Substitutions in a nanobody against a bacterial acylneuraminate cytidylyltransferase

A leucine projects from a helix of our target, bacterial acylneuraminate cytidylyltransferase, into a cluster of aromatic side chains on the starting nanobody. Charged and polar residues occupy nearby loops and strands. Every structure and binding effect here is inferred by computation, and none is measured.

Target: MRVVAIIQARMGSTRLPGKVLMPLSGVPVLEHVVQRVRACATVNEVVVATSNDVTDDVLADWCNRHEVEVFRGSLTDVLDRYYHCAERYSADAIVRITADCPAVDPLVIDGVVSAFLADSFDLFYLGGEFPDGLDCAVFSKEALSRAWREATLPSEREHVGPYITNHPEIFKIGQLIKFHGLSHHRWTLDEPRDLSFLQVIFSRLNASGTHIFHSEEVLQLLQREPEILNINGGIVRNEGLLKSVAADGEMG

Starting binder: QVQLVESGGGLVQAGDSLRLSCAASGLTSSSYAMGWFRQAPGREREFVASINYFGNTDYGTDSVKGRFAISRDNAKNTMYLQMNSLKPEDTAVYYCAAWDSRNPSVAPFYWGQGTQVTVSS

Predicted starting complex, target first:
């Protein structure tokens, strides 16, 4: 079974324009994500999926200069972009990663992929009360293809997974529960305070830029220095999903 | 099984206040956020406000921010929308929603049946 990790990335961001190429401990955020996903034992190929819009030319150029596979597709129909990327790279299973997660944990990804492969799942994802920024979902090619053909709701097209989770009678869905009580943690990059938080984490755990730290090391650091959590506490996210889900109401 | 039940809608005059309630059952995780959406006849459904388990809030437009206040009682699994200084353009069906804020693109999105709010001039 050929497992392809697709890292969706765009330069566009309302709160942090160009965030995926901003330096984090001297290394672009996207490079951290690529390196960390490449450290997965269960992933056969890593591809950055960006848009055809000219504002994302810089991402495609960056990928080419750094010998990272890049796919360009629809700006707004993210499900279409994933489907065609999966076709191009002959994926049997697709790992969905977003480029705003520079602290994504390859051990967590491997855990989700391994659980997906243990049976004939259509979707398997990290669930429960985990830190924001460890997000990981694995799709069968068959389920992704069916969603691509049949999804009509804006939220289903924009966010890839909702067609599948909206139809649990059709699809076999599972989740890995690994973390408890950590829903207030933000290890993702959406706002300037998130960058400040991540700069502290990376300076403590990856000062040399060559170490792939894991979520347990982050949690141990935060246990020793709990005030670090205050740097980006209280931020709410998912604005894009909420807008597209609002538009779904015209369909039903 | 998640169920959401709205209450508190009605007919009021411009300038009046209303408080909407949404009682939830079957939410099993502190990763669930709740929110309000509204839809006027012939218009797209729009996001009004959301609140996560920890009390952090967001609002859809500046016109509702400052007039509307979302709150949540985790012990009762109930969310509220206090709507002050109501205007005729606030007339809509108001829907309660819940979703897993950690897994928004893969977890189910739950909806209530809606409650009508009508603001006469």
């Amino acid at each position: 079974m050929r497992v392809v990790a697709i890292i969706q990335a765009r330069m566009g961001s309302t709160r942090l324009p160009g965030k995926v190429l901003m330096p984090l401990s001297g290394v672009p955020v996207l490079e951290h994500v690529v390196q960390r996903v490449r450290a997965c034992a269960t992933v056969n190929e890593v591809v950055v999926a960006t848009s055809n819009d000219v504002t994302d030319d810089v991402l495609a150029d960056w990928c080419n200069r750094h010998e990272v596979e890049v796919f360009r597709g629809s700006l707004t129909d993210v499900l279409d972009r994933y489907y065609h990327c999966a076709e191009r790279y002959s994926a049997d299973a697709i790992v969905r990663i977003t480029a705003d997660c520079p602290a994504v944990d390859p051990l967590v990804i491997d855990g989700v992929v391994s659980a997906f492969l243990a049976d004939s799942f259509d979707l398997f994802y990290l669930g429960g009360e985990f830190p924001d920024g460890l997000d990981c979902a694995v799709f069968s090619k068959e389920a992704l293809s069916r969603a691509w053909r049949e999804a009509t709701l804006p939220s289903e097209r924009e966010h890839v997974g909702p067609y599948i989770t909206n139809h649990p009678e059709i699809f076999k869905i599972g989740q890995l529960i690994k973390f408890h009580g950590l829903s207030h943690h933000r290890w993702t990059l959406d706002e300037p305070r998130d960058l400040s938080f991540l700069q502290v984490i990376f300076s403590r755990l990856n000062a040399s830029g060559t170490h792939i730290f894991h979520s347990e090391e982050v949690l141990q650091l935060l246990q020793r220095e709990p005030e670090i959590l205050n740097i980006n506490g209280g931020i709410v996210r998912n604005e894009g999903l909420l807008k597209s889900v609002a538009a779904d109401g015209e369909m039903g | 099984q998640v169920q959401l039940v709205e209450s508190g809608g009605g007919l009021v005059q411009a300038g009046d206040s209303l408080r909407l309630s949404c009682a939830a059952s079957g939410l099993t995780s502190s990763s669930y956020a709740m929110g309000w959406f509204r839809q006027a006849p012939g218009r797209e459904r729009e996001f009004v406000a959301s609140i996560n388990y920890f009390g952090n809030t967001d609002y859809g437009t500046d016109s509702v921010k400052g007039r509307f206040a979302i709150s949540r009682d985790n012990a009762k699994n109930t969310m509220y929308l206090q709507m002050n200084s109501l205007k005729p353009e606030d007339t809509a069906v108001y829907y309660c929603a819940a979703w897993d804020s950690r897994n928004p693109s893969v977890a189910p999105f739950y909806w209530g049946q809606g409650t009508q709010v009508t603001v006469s001039s």

Numbering runs sequentially along each chain, without an antibody scheme. All substitutions are in the binder. Each mutant is made from, and compared with, the reference, meaning the best design so far.

Problem: What does S31Q in CDR1 do?

Solution: It is predicted to destabilize the complex. Ser31 only grazes target Gly128, Glu129 and Ser183, and the mutant cannot be placed reliably, so the contacts offer no explanation. We keep the starting design.

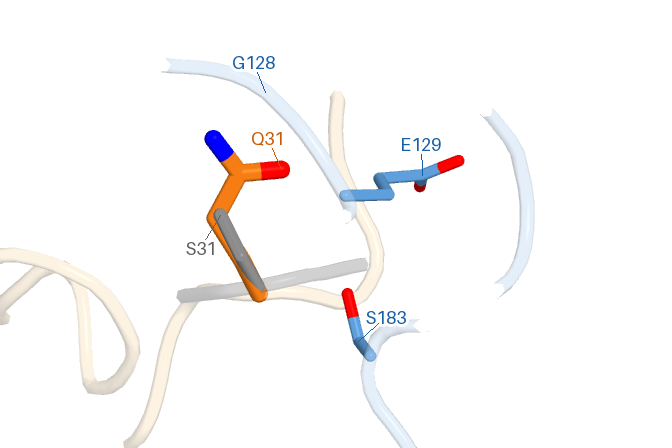
S31Q near target Gly128, Glu129 and Ser183, with the old side chain gray, the new one orange and target residues blue. Throughout, dashed lines are the polar contacts of just the one model drawn; the text follows the consensus of the predictions, so the two can differ.

Problem: How does F54R/T57S/N103F/P104A, spanning CDR2 and CDR3, fare?

Solution: It is far inferior by the score. In the reference, Phe54 lies against target Ser183 and His184, and Pro104 against Leu241. Asn103 meets target Tyr125 and Phe130 and hydrogen-bonds to the Leu126 backbone, while Thr57 has no steady partner. The mutant's pose is uncertain, and no single substitution can be blamed.

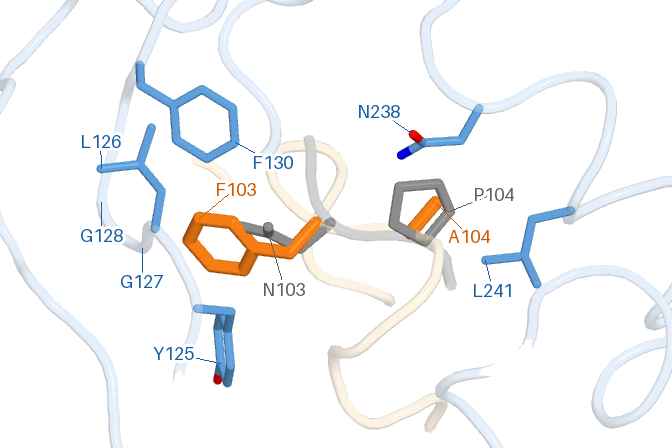
N103F/P104A near target Tyr125, Leu126, Phe130 and Leu241.

Problem: What follows from S31T/F54D/R102G/V106H, which alters every CDR?

Solution: The predicted effect is negative. Arg102 had a salt bridge to target Asp132 and hydrogen bonds to the Phe130 and Ser183 backbones; glycine instead bonds backbone to backbone with Gly128. Asp54 brings like charge near target Glu129, Thr31 has no steady contact, and His106 trades target Tyr125 and Thr165 for Asn238 and Leu241. The pose shifts, adding CDR3 packing but costing binder Ser30 and Arg45 hydrogen bonds. Poorer charge matching may contribute.

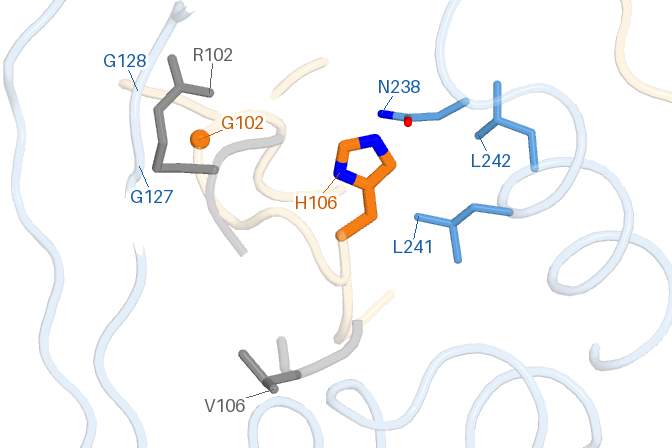
R102G/V106H near target Gly128, Asn238 and Leu241, with the old binder laid onto the new pose.

Problem: And S31T by itself?

Solution: It is predicted to be harmless, with no real gain. Threonine's extra methyl group may account for its closer contact with target Glu129, but the reference keeps serine.

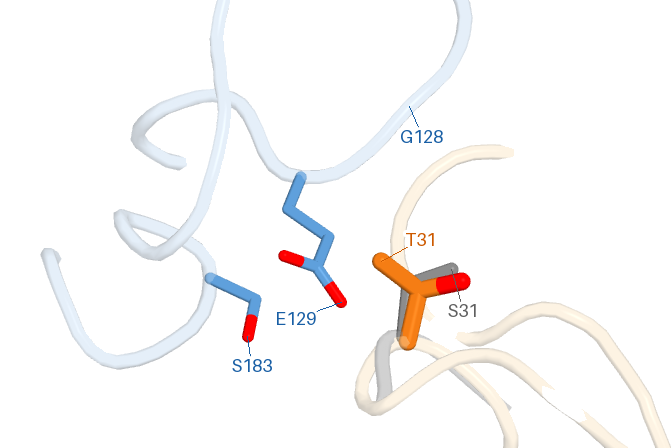
S31T beside target Gly128, Glu129 and Ser183.

Problem: What should we expect from S50H in CDR2?

Solution: This substitution is predicted to stabilize the complex. Serine scarcely reaches target Leu242, whereas histidine rests against it. The larger ring plausibly fills space beside the aromatic cluster and covers more of the leucine. His50 enters the reference.

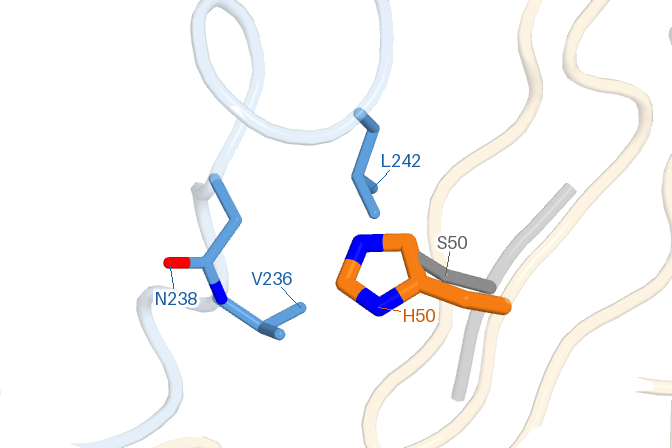
S50H with target Val236, Asn238 and Leu242.

Problem: Staying in CDR2, what does F54A do?

Solution: It is predicted to be very harmful. Alanine lacks the ring that lay against target Ser183 and His184, and no dependable pose emerges. Since this change stands alone, we can infer that the ring's broad surface matters.

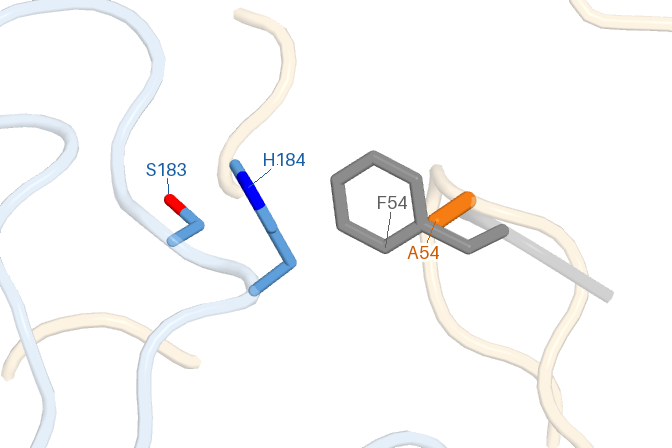
F54A beside target Ser183 and His184.

Problem: How does S31Q behave with His50 present?

Solution: The predicted effect is strongly negative. Ser31 still just brushes target Gly128, Glu129 and Ser183, and the mutant again has no trustworthy placement. Such light contacts do not explain so large a loss.

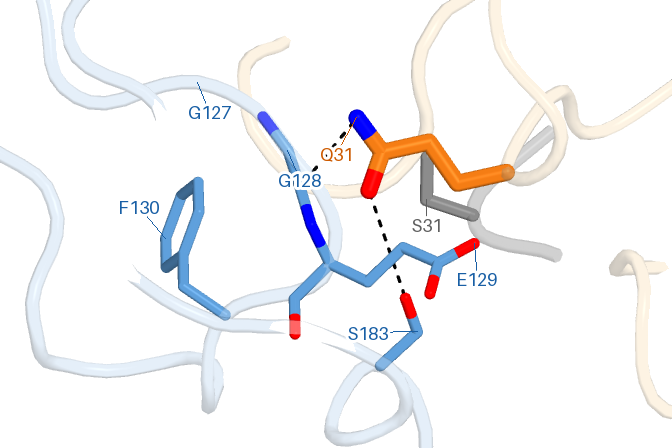
S31Q near target Gly128, Glu129, Phe130 and Ser183.

Problem: What happens with N56H in CDR2?

Solution: The mutant is far inferior by the score. Asn56 fits against Gly234 and Val236 in a target loop. A bulkier ring may not fit so near that backbone, though we have no reliable mutant structure to check.

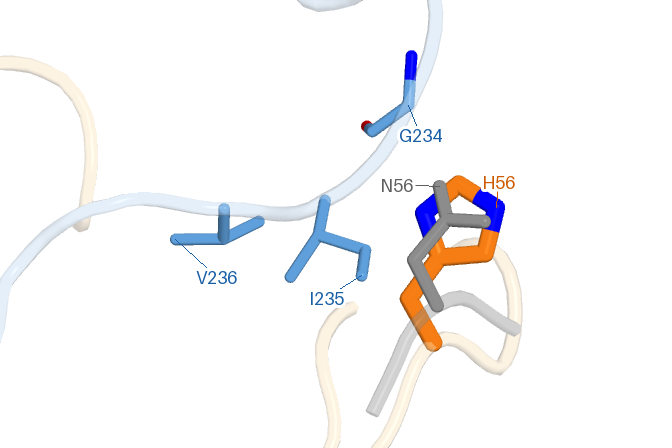
N56H with target Gly234, Ile235 and Val236.

Problem: Where does S29K in CDR1 take us?

Solution: It is predicted to be harmful. Ser29 both touches and hydrogen-bonds to target Glu129. Lysine keeps the touch, loses the bond and forms no salt bridge. An opposite charge nearby apparently does not replace a well-placed hydroxyl.

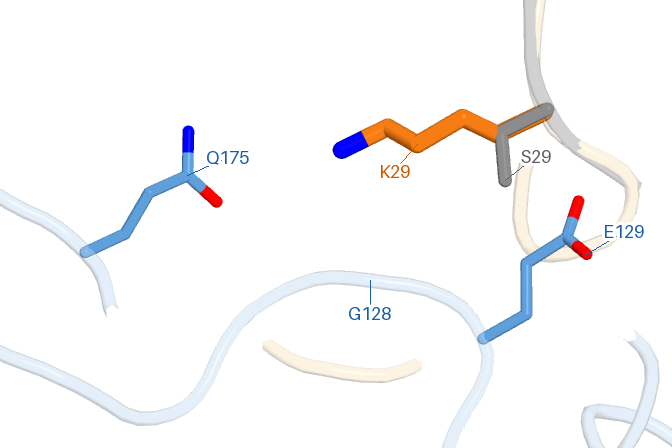
S29K near target Gly128, Glu129 and Gln175.

Problem: What is the effect of F54N/S105A/A107G/F109T, across CDR2 and CDR3?

Solution: It is predicted to destabilize the complex greatly. Gone are the Phe54 ring, the Ser105 hydroxyl that bonded to target Arg96, and the Phe109 ring that covered target Leu241, Leu242 and Val245. Ala107 had only skimmed target Thr165. With the pose unresolved and the changes combined, we cannot apportion the damage.

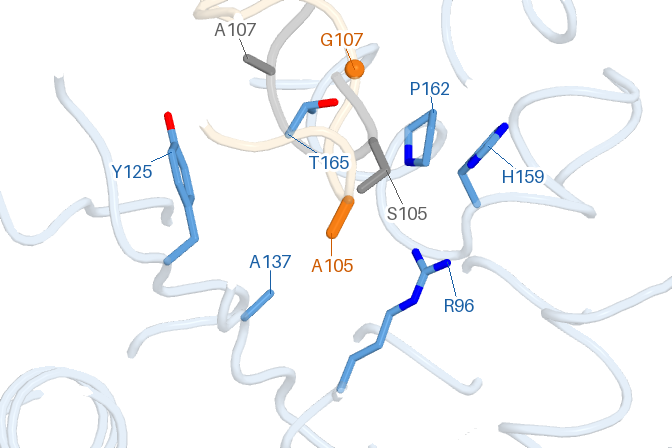
S105A/A107G near target Arg96, His159 and Thr165.

Problem: How does P108K in CDR3 compare?

Solution: It is superior by the score and becomes the reference. Lysine lies against target Thr165, which proline hardly reached. Binder Ala107 gains a backbone hydrogen bond to Thr165 and contact with target Leu241. Ser105 shifts its packing from target His159 to Arg96, while Asn103 leaves target Tyr125 and Phe130. Removing proline's constraint may let the loop settle differently.

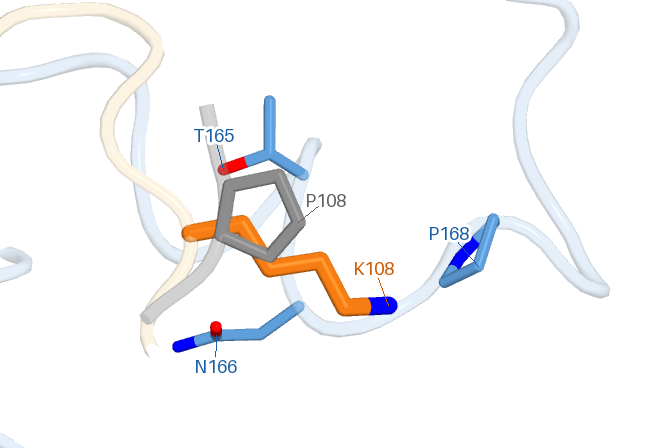
P108K beside target Thr165, Asn166 and Pro168.

Problem: What about W99M, in the same loop?

Solution: The predicted effect is sharply negative. Trp99 presses on target Leu242, and the methionine mutant finds no convincing pose. Hydrophobicity alone seems insufficient here; the broad, rigid indole may also support CDR3.

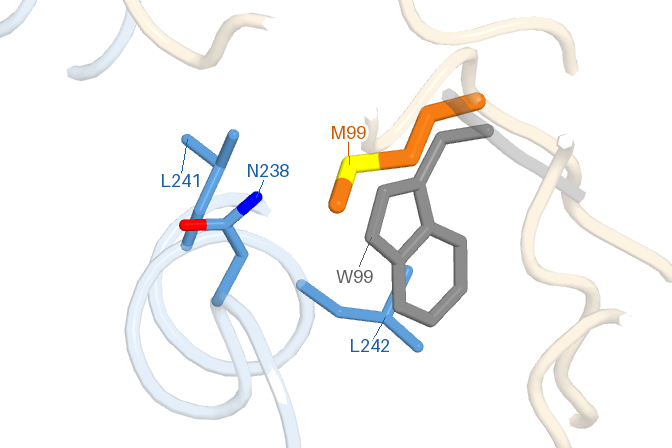
W99M with target Asn238, Leu241 and Leu242.

Problem: What does N103S in CDR3 change?

Solution: The predicted effect is neutral. Asn103 now sits against target Asp135, whereas serine only grazes that residue, Leu126 and Phe130. Binder Ser105 also loses its hydrogen bond to target Arg96. The contacts do not show why these losses are tolerated, and the reference stands.

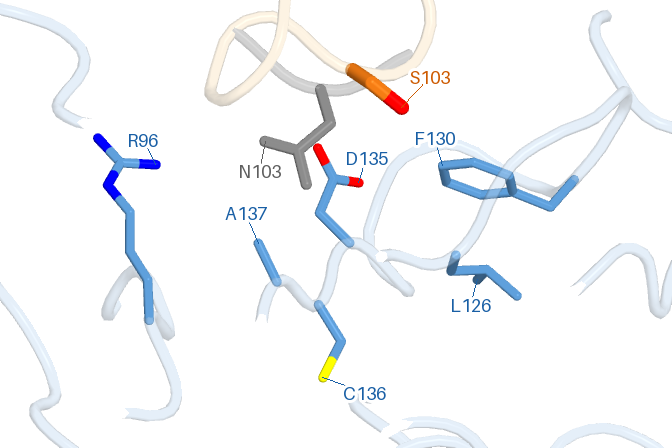
N103S near target Arg96, Leu126, Phe130 and Asp135.

Problem: How does F109Q in CDR3 turn out?

Solution: It is predicted to be severely harmful. Phenylalanine spans target Leu241, Leu242 and Val245, while glutamine makes only glancing contact with Leu241 and Val245. Binder Arg45 loses its bond to the Val245 backbone, although Trp99 gains one to target Asn238. A polar amide is probably a poor cover for this hydrophobic helix face.

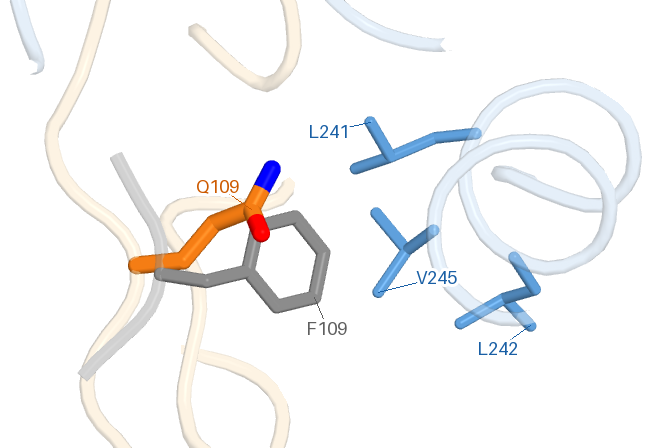
F109Q beside target Leu241, Leu242 and Val245.

Problem: What comes of N56D/S105Y/K108R/F109V, in CDR2 and CDR3?

Solution: By the score it is greatly inferior. Asp56 keeps target Gly234 but loses Val236, Arg108 scarcely reaches target Thr165, and Val109 retains only target Val245. Tyr105 lies against target Arg96 without serine's hydrogen bond to it, and binder Ala107 loses its bond to Thr165. Reduced helix coverage echoes F109Q, but is not isolated here.

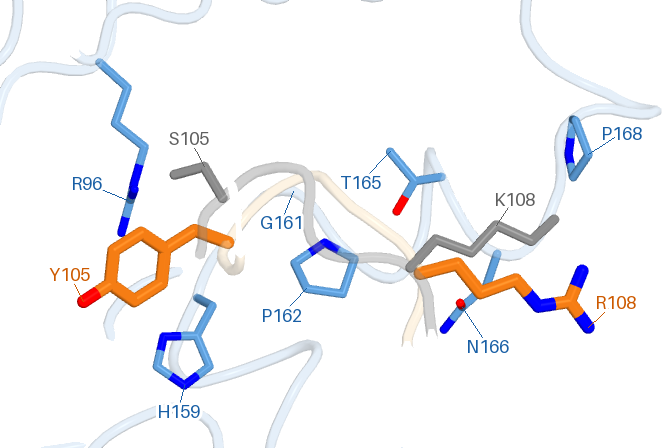
S105Y/K108R near target Arg96, His159, Thr165 and Asn166.

Problem: What do we get from S31Q/A33D/N52D/N103D, spread over all the CDRs?

Solution: The set is predicted to be helpful, and we keep it. Asp103 forms a salt bridge with target Arg96, despite the like charge of nearby Asp135. Gln31 meets target Glu129 and hydrogen-bonds to Ser183. Asp52 maintains contact with target Val236, and position 33 still has no steady partner. Binder Ser30 loses hydrogen bonds to target Glu129 and Ser183, as does Arg102 to the Phe130 backbone. The salt bridge is an attractive explanation, but no substitution earns sole credit. Notice that S31Q, unfavorable alone, is accommodated in this company.

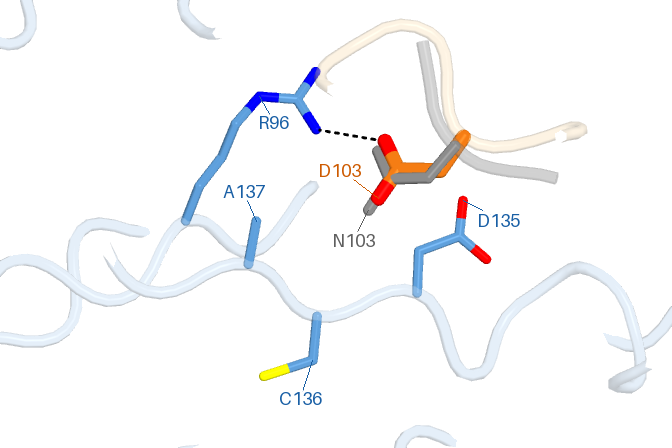
N103D with target Arg96, Asp135, Cys136 and Ala137.

The best design overall carries S31Q/A33D/S50H/N52D/N103D/P108K. It is far superior to the start by the score, and its interface is predicted with confidence.

Final binder: QVQLVESGGGLVQAGDSLRLSCAASGLTSSQYDMGWFRQAPGREREFVAHIDYFGNTDYGTDSVKGRFAISRDNAKNTMYLQMNSLKPEDTAVYYCAAWDSRDPSVAKFYWGQGTQVTVSS

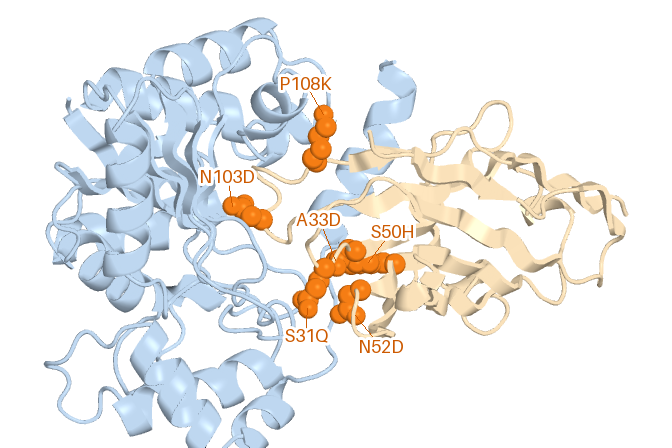
The whole final complex, with the target pale blue, the binder pale orange and side chains that differ from the start as orange spheres.

What, then, does this target want? The predictions favor rings against its helix face of Leu241, Leu242 and Val245. Binder Trp99, Phe109 and His50 have direct support from single substitutions, while framework Phe37, Phe47 and Trp111 join the cluster but are untested. Against the target's loops, they favor binder Phe54 beside His184 and a compact Asn56 beside Gly234 and Val236.

On the polar side, the predictions prefer lysine to proline at binder position 108, next to target Thr165. Target Arg96 is partnered by the Ser105 hydroxyl and the Asp103 carboxylate, although neither position's benefit is isolated, and Gln31 is supported only in combination. The predictions argue against replacing the interface rings with small, flexible or amide side chains, placing histidine at 56, introducing Gln31 alone, or trading the Ser29 hydroxyl for a lysine that forms no salt bridge.